# Mutating a nanobody against a DUF1064 domain-containing protein

The target is a DUF1064 domain-containing protein from Planctomycetia.

Target sequence: MNATEKRFEQNVLWTLKAAGEVKSWRYEAVKFRLANNTFYTPDFMVNRADGLVEFVDVKGSGGWEQHTRIKIKVCAEQYPEFVFAGYTEARGSRNRGEFNREEF

Starting nanobody, numbered sequentially along the chain: QVQLVESGGGLVQAGDSLRLSCAASGRTLSSYNIAWFRQAPGKEREFVAAISWSIDIEYYADSVRGRFTISKDNAKNTVNLRMNSLKSEDTAIYYCAAGSSSPLPGLDSPSEYDYWGQGTQVTVSS

Folding the sequences together gives this model.
Amino acid sequence: MNATEKRFEQNVLWTLKAAGEVKSWRYEAVKFRLANNTFYTPDFMVNRADGLVEFVDVKGSGGWEQHTRIKIKVCAEQYPEFVFAGYTEARGSRNRGEFNREEF
Amino acid sequence: QVQLVESGGGLVQAGDSLRLSCAASGRTLSSYNIAWFRQAPGKEREFVAAISWSIDIEYYADSVRGRFTISKDNAKNTVNLRMNSLKSEDTAIYYCAAGSSSPLPGLDSPSEYDYWGQGTQVTVSS
């Protein structure tokens, strides 16, 4: 788990758990097979309090690799029963530890 | 009804690799969630890994993530567990299990699995 993912876990996931919106999560526990030799491993599997399972990918302020974004979009279309979200850390050292959510 | 048979267990040294296979008879595994569980002497059965045919995912316990890989072979009607970088803590009887319940979040619960193999021993010496 890299430093950005640790900050996300601490500042977002633990905050949501304390607020009763998240029950638990697992780091890199699930691997999706999208096609032959093509896989996507979300950074987190999140068990939400409303009963939905949300898969989260976390990126620093440098942004997303295009291949990762495509894989998340494919998963979101193929698995409408799950929520897929990406979190990007805000730019600048003053905003470190703040994240912006995009749902796919 | 499905009958499951594990194979590939044995004695290996720490750091070695081993491959377990779970073969099914009676029915194809393609409508089941298939999992590996393990039980060491004096301990409760613990989840290792699962694969769901229906949503095409692999699910892993934290203790094995990055070291073990679960995979399916449709032609042979088998599920395999490739175990790399084995540790003495991996010593256990490994069981294959099959269930038709919802794949998440309950894949790591033994109660979600209706059919169980007899187990295969894996022993990792230091």

All structures and outcomes here come from computed predictions, not from measurements of binding.

## 1. D56F

The D56F variant is predicted to bind less strongly than the starting nanobody, our first working design. Binder D56, in CDR2, pairs its backbone with target R33, rests against that residue and forms a salt bridge with it. Phenylalanine replaces a small acid with a bulky, uncharged ring, plausibly a poor fit here, but the variant cannot be placed reliably on the target.

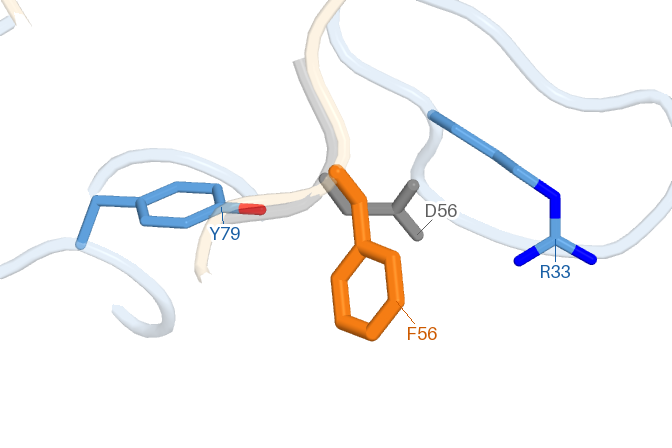
D56F near target R33 and Y79, with the old side chain in gray, the new one in orange and target residues in blue. In every panel, a dashed line is a polar contact in that particular model; the text counts only contacts that most of the models share.

## 2. P105Q

With P105Q, predicted affinity falls below that of the working design. Binder P105, in CDR3, only grazes target N47, and the glutamine variant has no dependable binding pose. So faint a contact hardly explains the loss. Proline restricts the backbone, so it may help shape the loop.

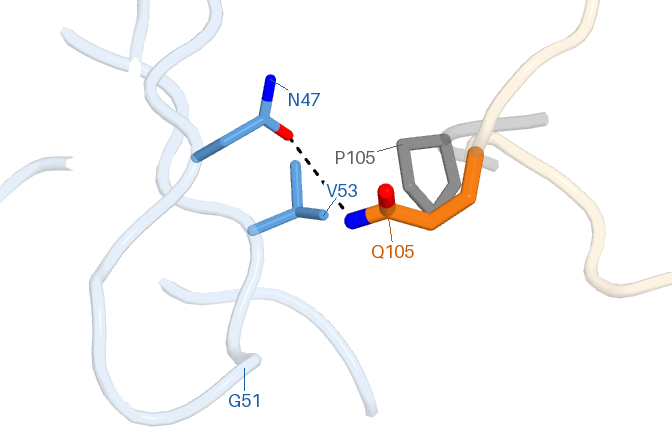
P105Q beside target N47, G51 and V53.

## 3. Y59N and P105E

Relative to the working design, Y59N with P105E makes the modelled interaction much weaker. Binder Y59, in CDR2, hydrogen-bonds to target R26 and lies against target A29, V30 and M45. Asparagine is probably too small and polar to cover that nonpolar patch, while glutamate removes the proline's constraint on CDR3. The new contacts are uncertain, and the two effects cannot be separated.

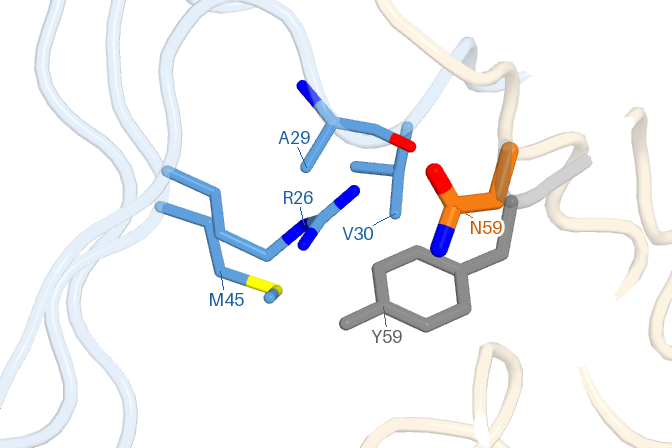
Y59N with target R26, A29, V30 and M45.

## 4. E58D

The E58D variant is expected to bind less strongly than the working design. Binder E58, in CDR2, meets target K31 through a backbone hydrogen bond, packing and a salt bridge. Aspartate keeps the charge but is one methylene shorter. Reach may therefore matter, although there is no trustworthy pose to confirm it.

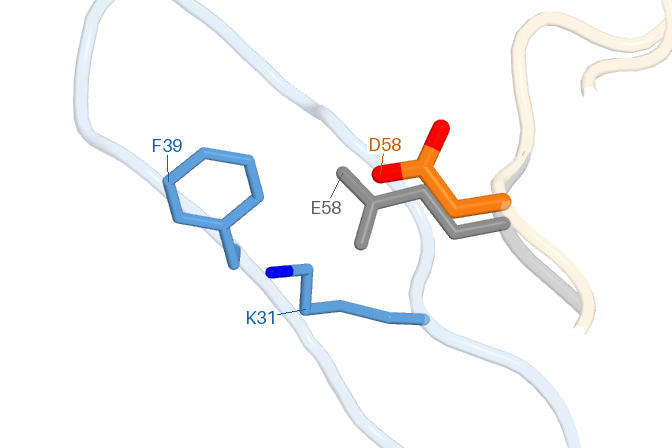
E58D near target K31 and F39.

## 5. P105V

For P105V, computed affinity is diminished versus the working design. Proline's light touch on target N47 gives way to an uncertain placement of the nanobody. Valine is nonpolar and close to proline in size, which suggests that the ring itself is what helps.

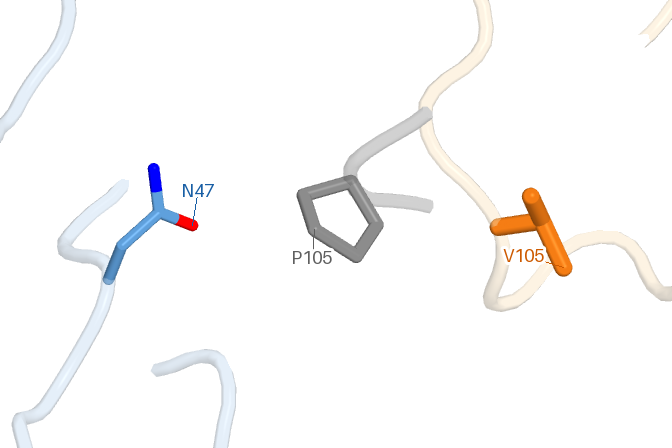
P105V laid onto the earlier design's pose, beside target N47.

## 6. D56V

Compared with the working design, D56V weakens the predicted interaction. Valine cannot reproduce aspartate's salt bridge to target R33, and its branching might disturb the backbone pairing, though the variant's contacts are unresolved. A small hydrophobic residue loses ground here just as a large one does, so bulk alone is an unlikely cause.

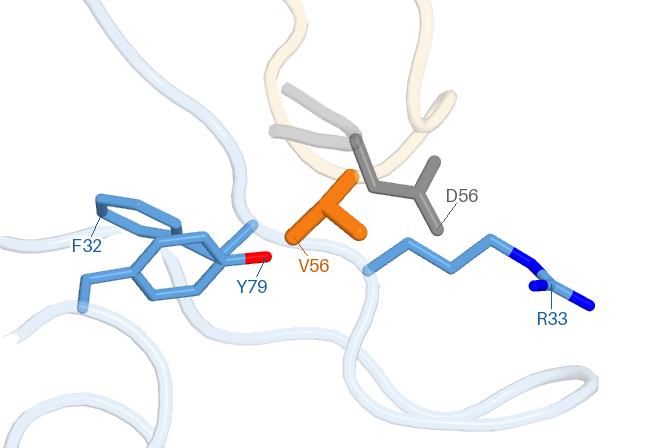
D56V with target F32, R33 and Y79.

## 7. I55M

The I55M variant is predicted to bind much more strongly than the working design. At this CDR2 position, both residues make a backbone hydrogen bond to target Y79 and press against target Y79 and F82. The changes appear nearby: binder I57 leaves target V30 for those same aromatic rings, and binder E58 loses its salt bridge to target K31.

Flexible, unbranched methionine may let the two hydrophobic binder residues settle together on the rings. I55M is carried forward.

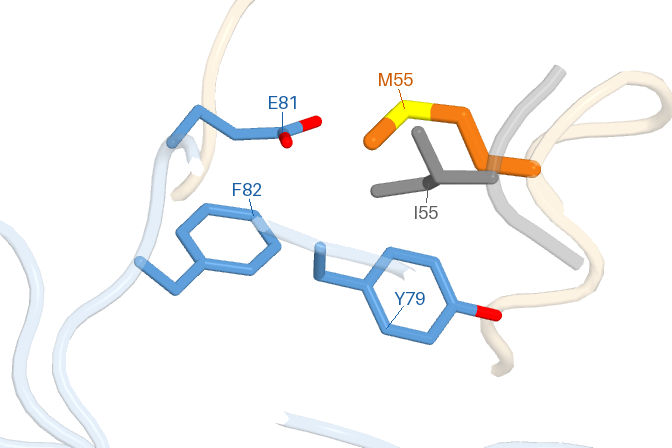
I55M beside target Y79, E81 and F82.

## 8. D56G and Y59R

With D56G and Y59R, predicted affinity drops far below that of the working design, and no reliable pose emerges. Glycine removes the side chain that lies against target R33 and loosens the backbone. Arginine puts a positive charge where tyrosine meets target R26, itself positive, and the nonpolar patch beside it. Either mutation could be costly.

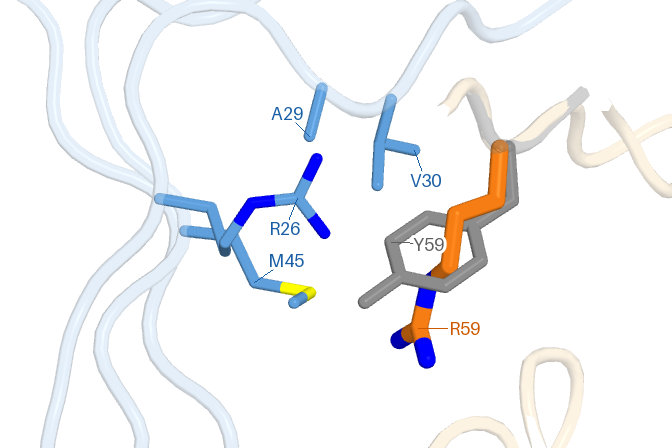
Y59R laid onto the earlier design's pose, with target R26, A29, V30 and M45.

## 9. G106N and S109N

Relative to the working design, G106N with S109N makes the modelled interaction stronger. Neither CDR3 position holds a lasting contact with the target, before or after, but binder L104 gains packing against target V30. An indirect effect on loop shape is plausible, though neither asparagine can be credited alone. Both join the working design.

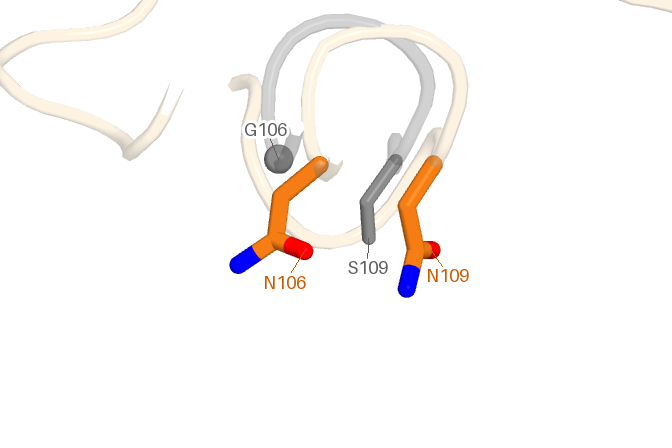
G106N and S109N, with no target residue close enough to be drawn.

## 10. S52I and Y59F

The variant carrying S52I and Y59F is expected to bind more strongly than the working design. Binder position 52, in CDR2, has no persistent target contact as serine or isoleucine. At position 59, losing the hydroxyl turns the hydrogen bond to target R26 into packing, while the ring still covers target A29, V30 and M45.

Binder D108, in CDR3, also gains a salt bridge to target R26, which may offset the lost bond. The share of each mutation is unknown, and both are kept.

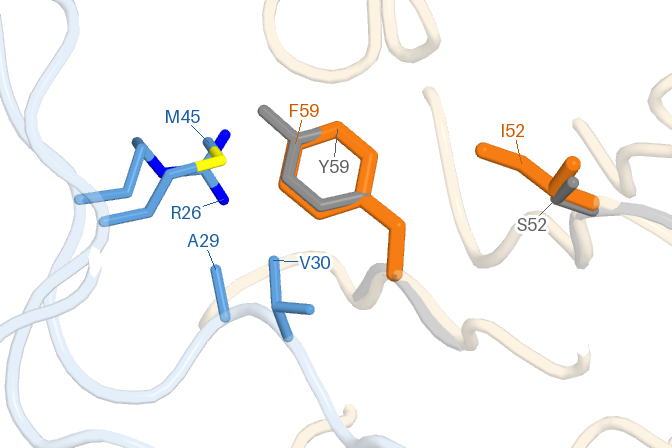
Y59F and S52I with target R26, A29, V30 and M45.

## 11. M55I

For M55I, computed affinity is greatly diminished versus the working design. Binder M55 by now touches target Y79, E81 and F82, whereas isoleucine keeps only the packing and backbone hydrogen bond with Y79. Framework residue D62 of the binder also loses its salt bridge to target R26. This reversal supports the idea that methionine's length and flexibility suit the site.

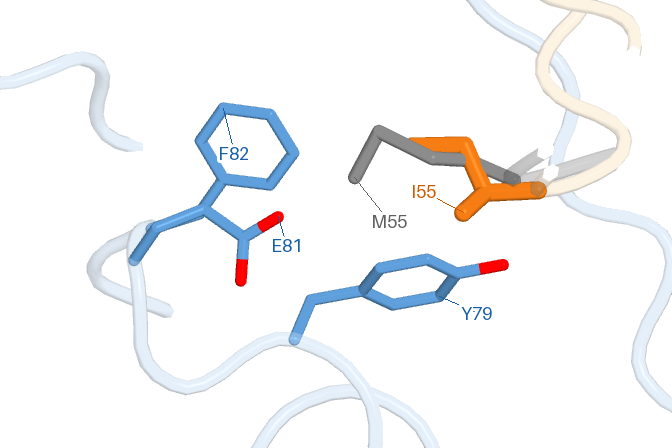
M55I beside target Y79, E81 and F82.

## 12. L104W

Compared with the working design, L104W makes the predicted interaction much weaker. Binder L104, in CDR3, nestles against target V30, M45 and F55. Tryptophan keeps target M45 and F55, loses V30 and reaches V53 and F82. The contacts alone do not explain so large a loss, but the rigid indole may fit this hydrophobic surface less snugly.

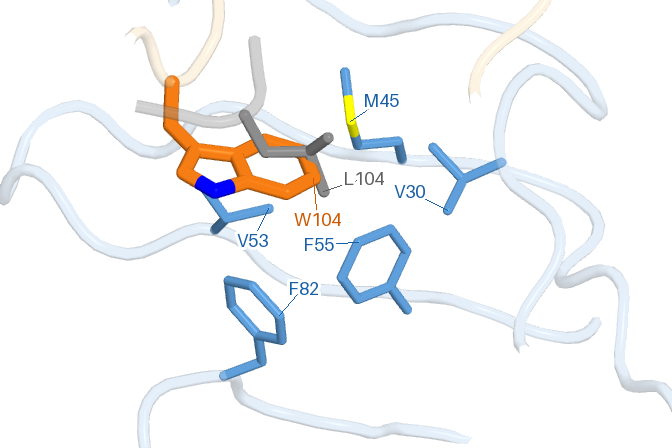
L104W among target V30, M45, V53, F55 and F82.

## 13. D56E

The D56E variant is predicted to bind less strongly than the working design. At this stage binder D56 has its backbone bond and packing with target R33, but no salt bridge. Glutamate keeps both contacts and restores the bridge, so charge pairing is evidently not enough. Taken with the earlier substitutions, this suggests a preference for aspartate's combination of short length and polarity.

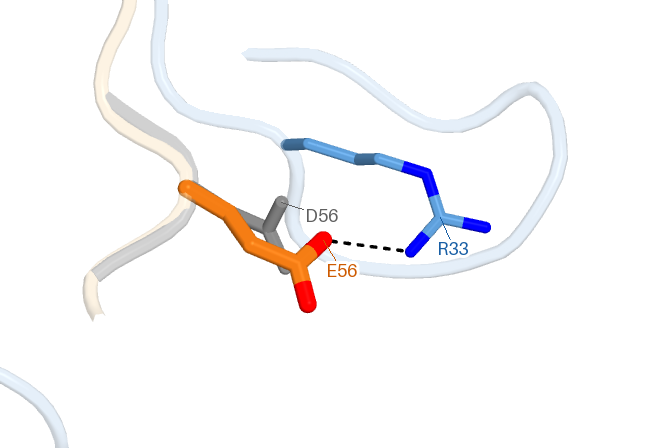
D56E next to target R33.

## 14. D56L and D108L

With D56L and D108L, modelled affinity falls far below that of the working design. Binder L56 preserves the backbone bond and packing with target R33, but L108 merely brushes target R26, where aspartate forms a salt bridge. The nanobody shifts, and its M55 and I57 both lose target F82. Removing the two acids thus seems to unsettle the wider interface, although neither mutation is tested alone.

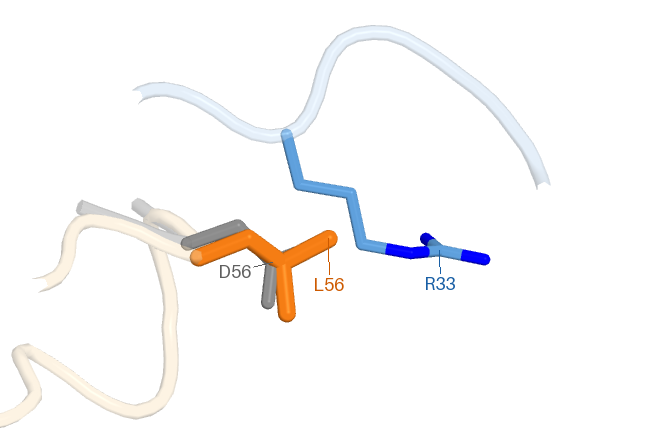
D56L next to target R33.

## 15. P105I

Relative to the working design, P105I weakens the computed interaction. Binder P105 now sits against target N47 and V53. Isoleucine contacts target M45 instead, and binder M55 loses target F82. Again, proline may hold CDR3 in a shape that other residues do not reproduce.

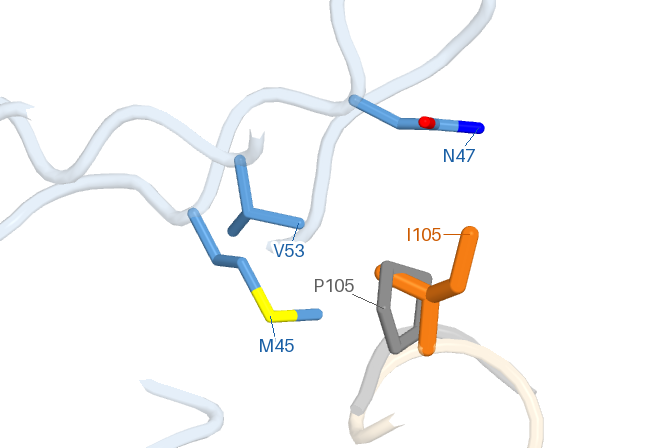
P105I with target M45, N47 and V53.

## 16. F59W and P105L

The variant with F59W and P105L is expected to bind much less strongly than the working design, and its position on the target is uncertain. Tryptophan may crowd the space that phenylalanine fills against target R26, A29, V30 and M45. However, leucine replaces the proline beside target N47 and V53, where other substitutions are harmful by themselves, so the larger ring cannot be singled out.

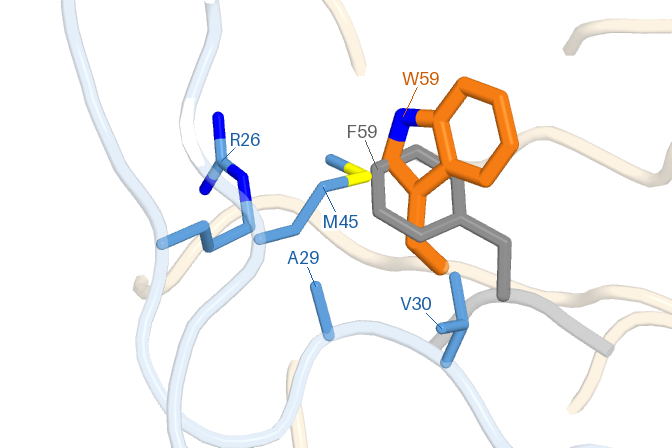
F59W with target R26, A29, V30 and M45.

## 17. F59L

With F59L, predicted affinity stays about level with the working design. Of phenylalanine's contacts with target R26, A29, V30 and M45, leucine retains only A29, and binder D62 loses its salt bridge to target R26. The contacts do not explain this tolerance, but an aromatic ring appears not to be essential. The working design keeps F59.

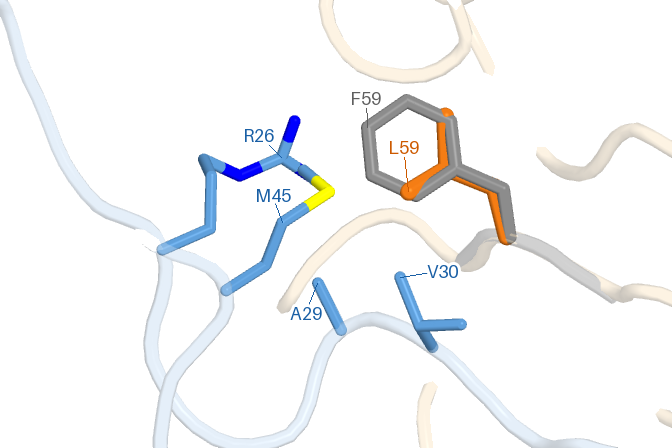
F59L with target R26, A29, V30 and M45.

## The final design

The best overall is design 10, which carries S52I, I55M, Y59F, G106N and S109N. It is predicted to bind much more strongly than the starting nanobody, and its interface is modelled with confidence.

Final sequence: QVQLVESGGGLVQAGDSLRLSCAASGRTLSSYNIAWFRQAPGKEREFVAAIIWSMDIEFYADSVRGRFTISKDNAKNTVNLRMNSLKSEDTAIYYCAAGSSSPLPNLDNPSEYDYWGQGTQVTVSS

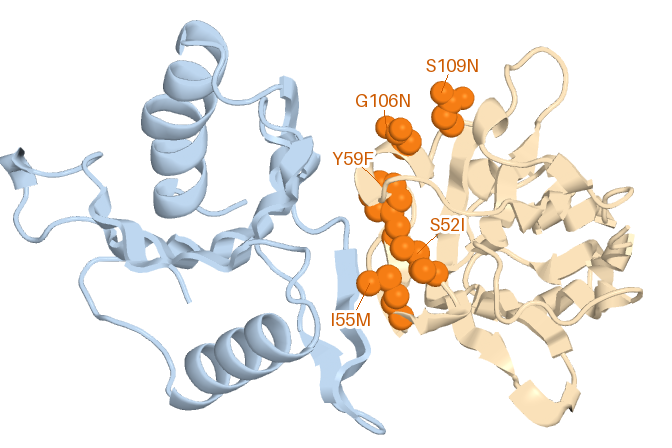
The final complex, with the target in pale blue, the binder in pale orange and side chains that differ from the start as orange spheres.

## What this target wants from a binder

The predictions favor a binder whose backbone at positions 56, 58 and 60 pairs with target R33, K31 and A29. The clearest side-chain gain is methionine at binder position 55, which joins I57 on target Y79 and F82. Nearby, the binder does best with the short aspartate at 56, the longer glutamate at 58 and a nonpolar phenylalanine or leucine at 59.

In CDR3, the predictions favor leucine at 104 against target V30, M45 and F55, and proline at 105. In the best model, binder D62 and D108 pair with target R26, and binder R65 with target E28. Binder N106 and N109 appear to help indirectly, as a pair.

The changes to avoid, by these predictions, are replacing binder D56 or P105, shortening E58, returning to isoleucine at 55 and placing tryptophan at 104. Asparagine, arginine or tryptophan at 59 and leucine at 108 are also suspect, though each is seen only alongside another mutation.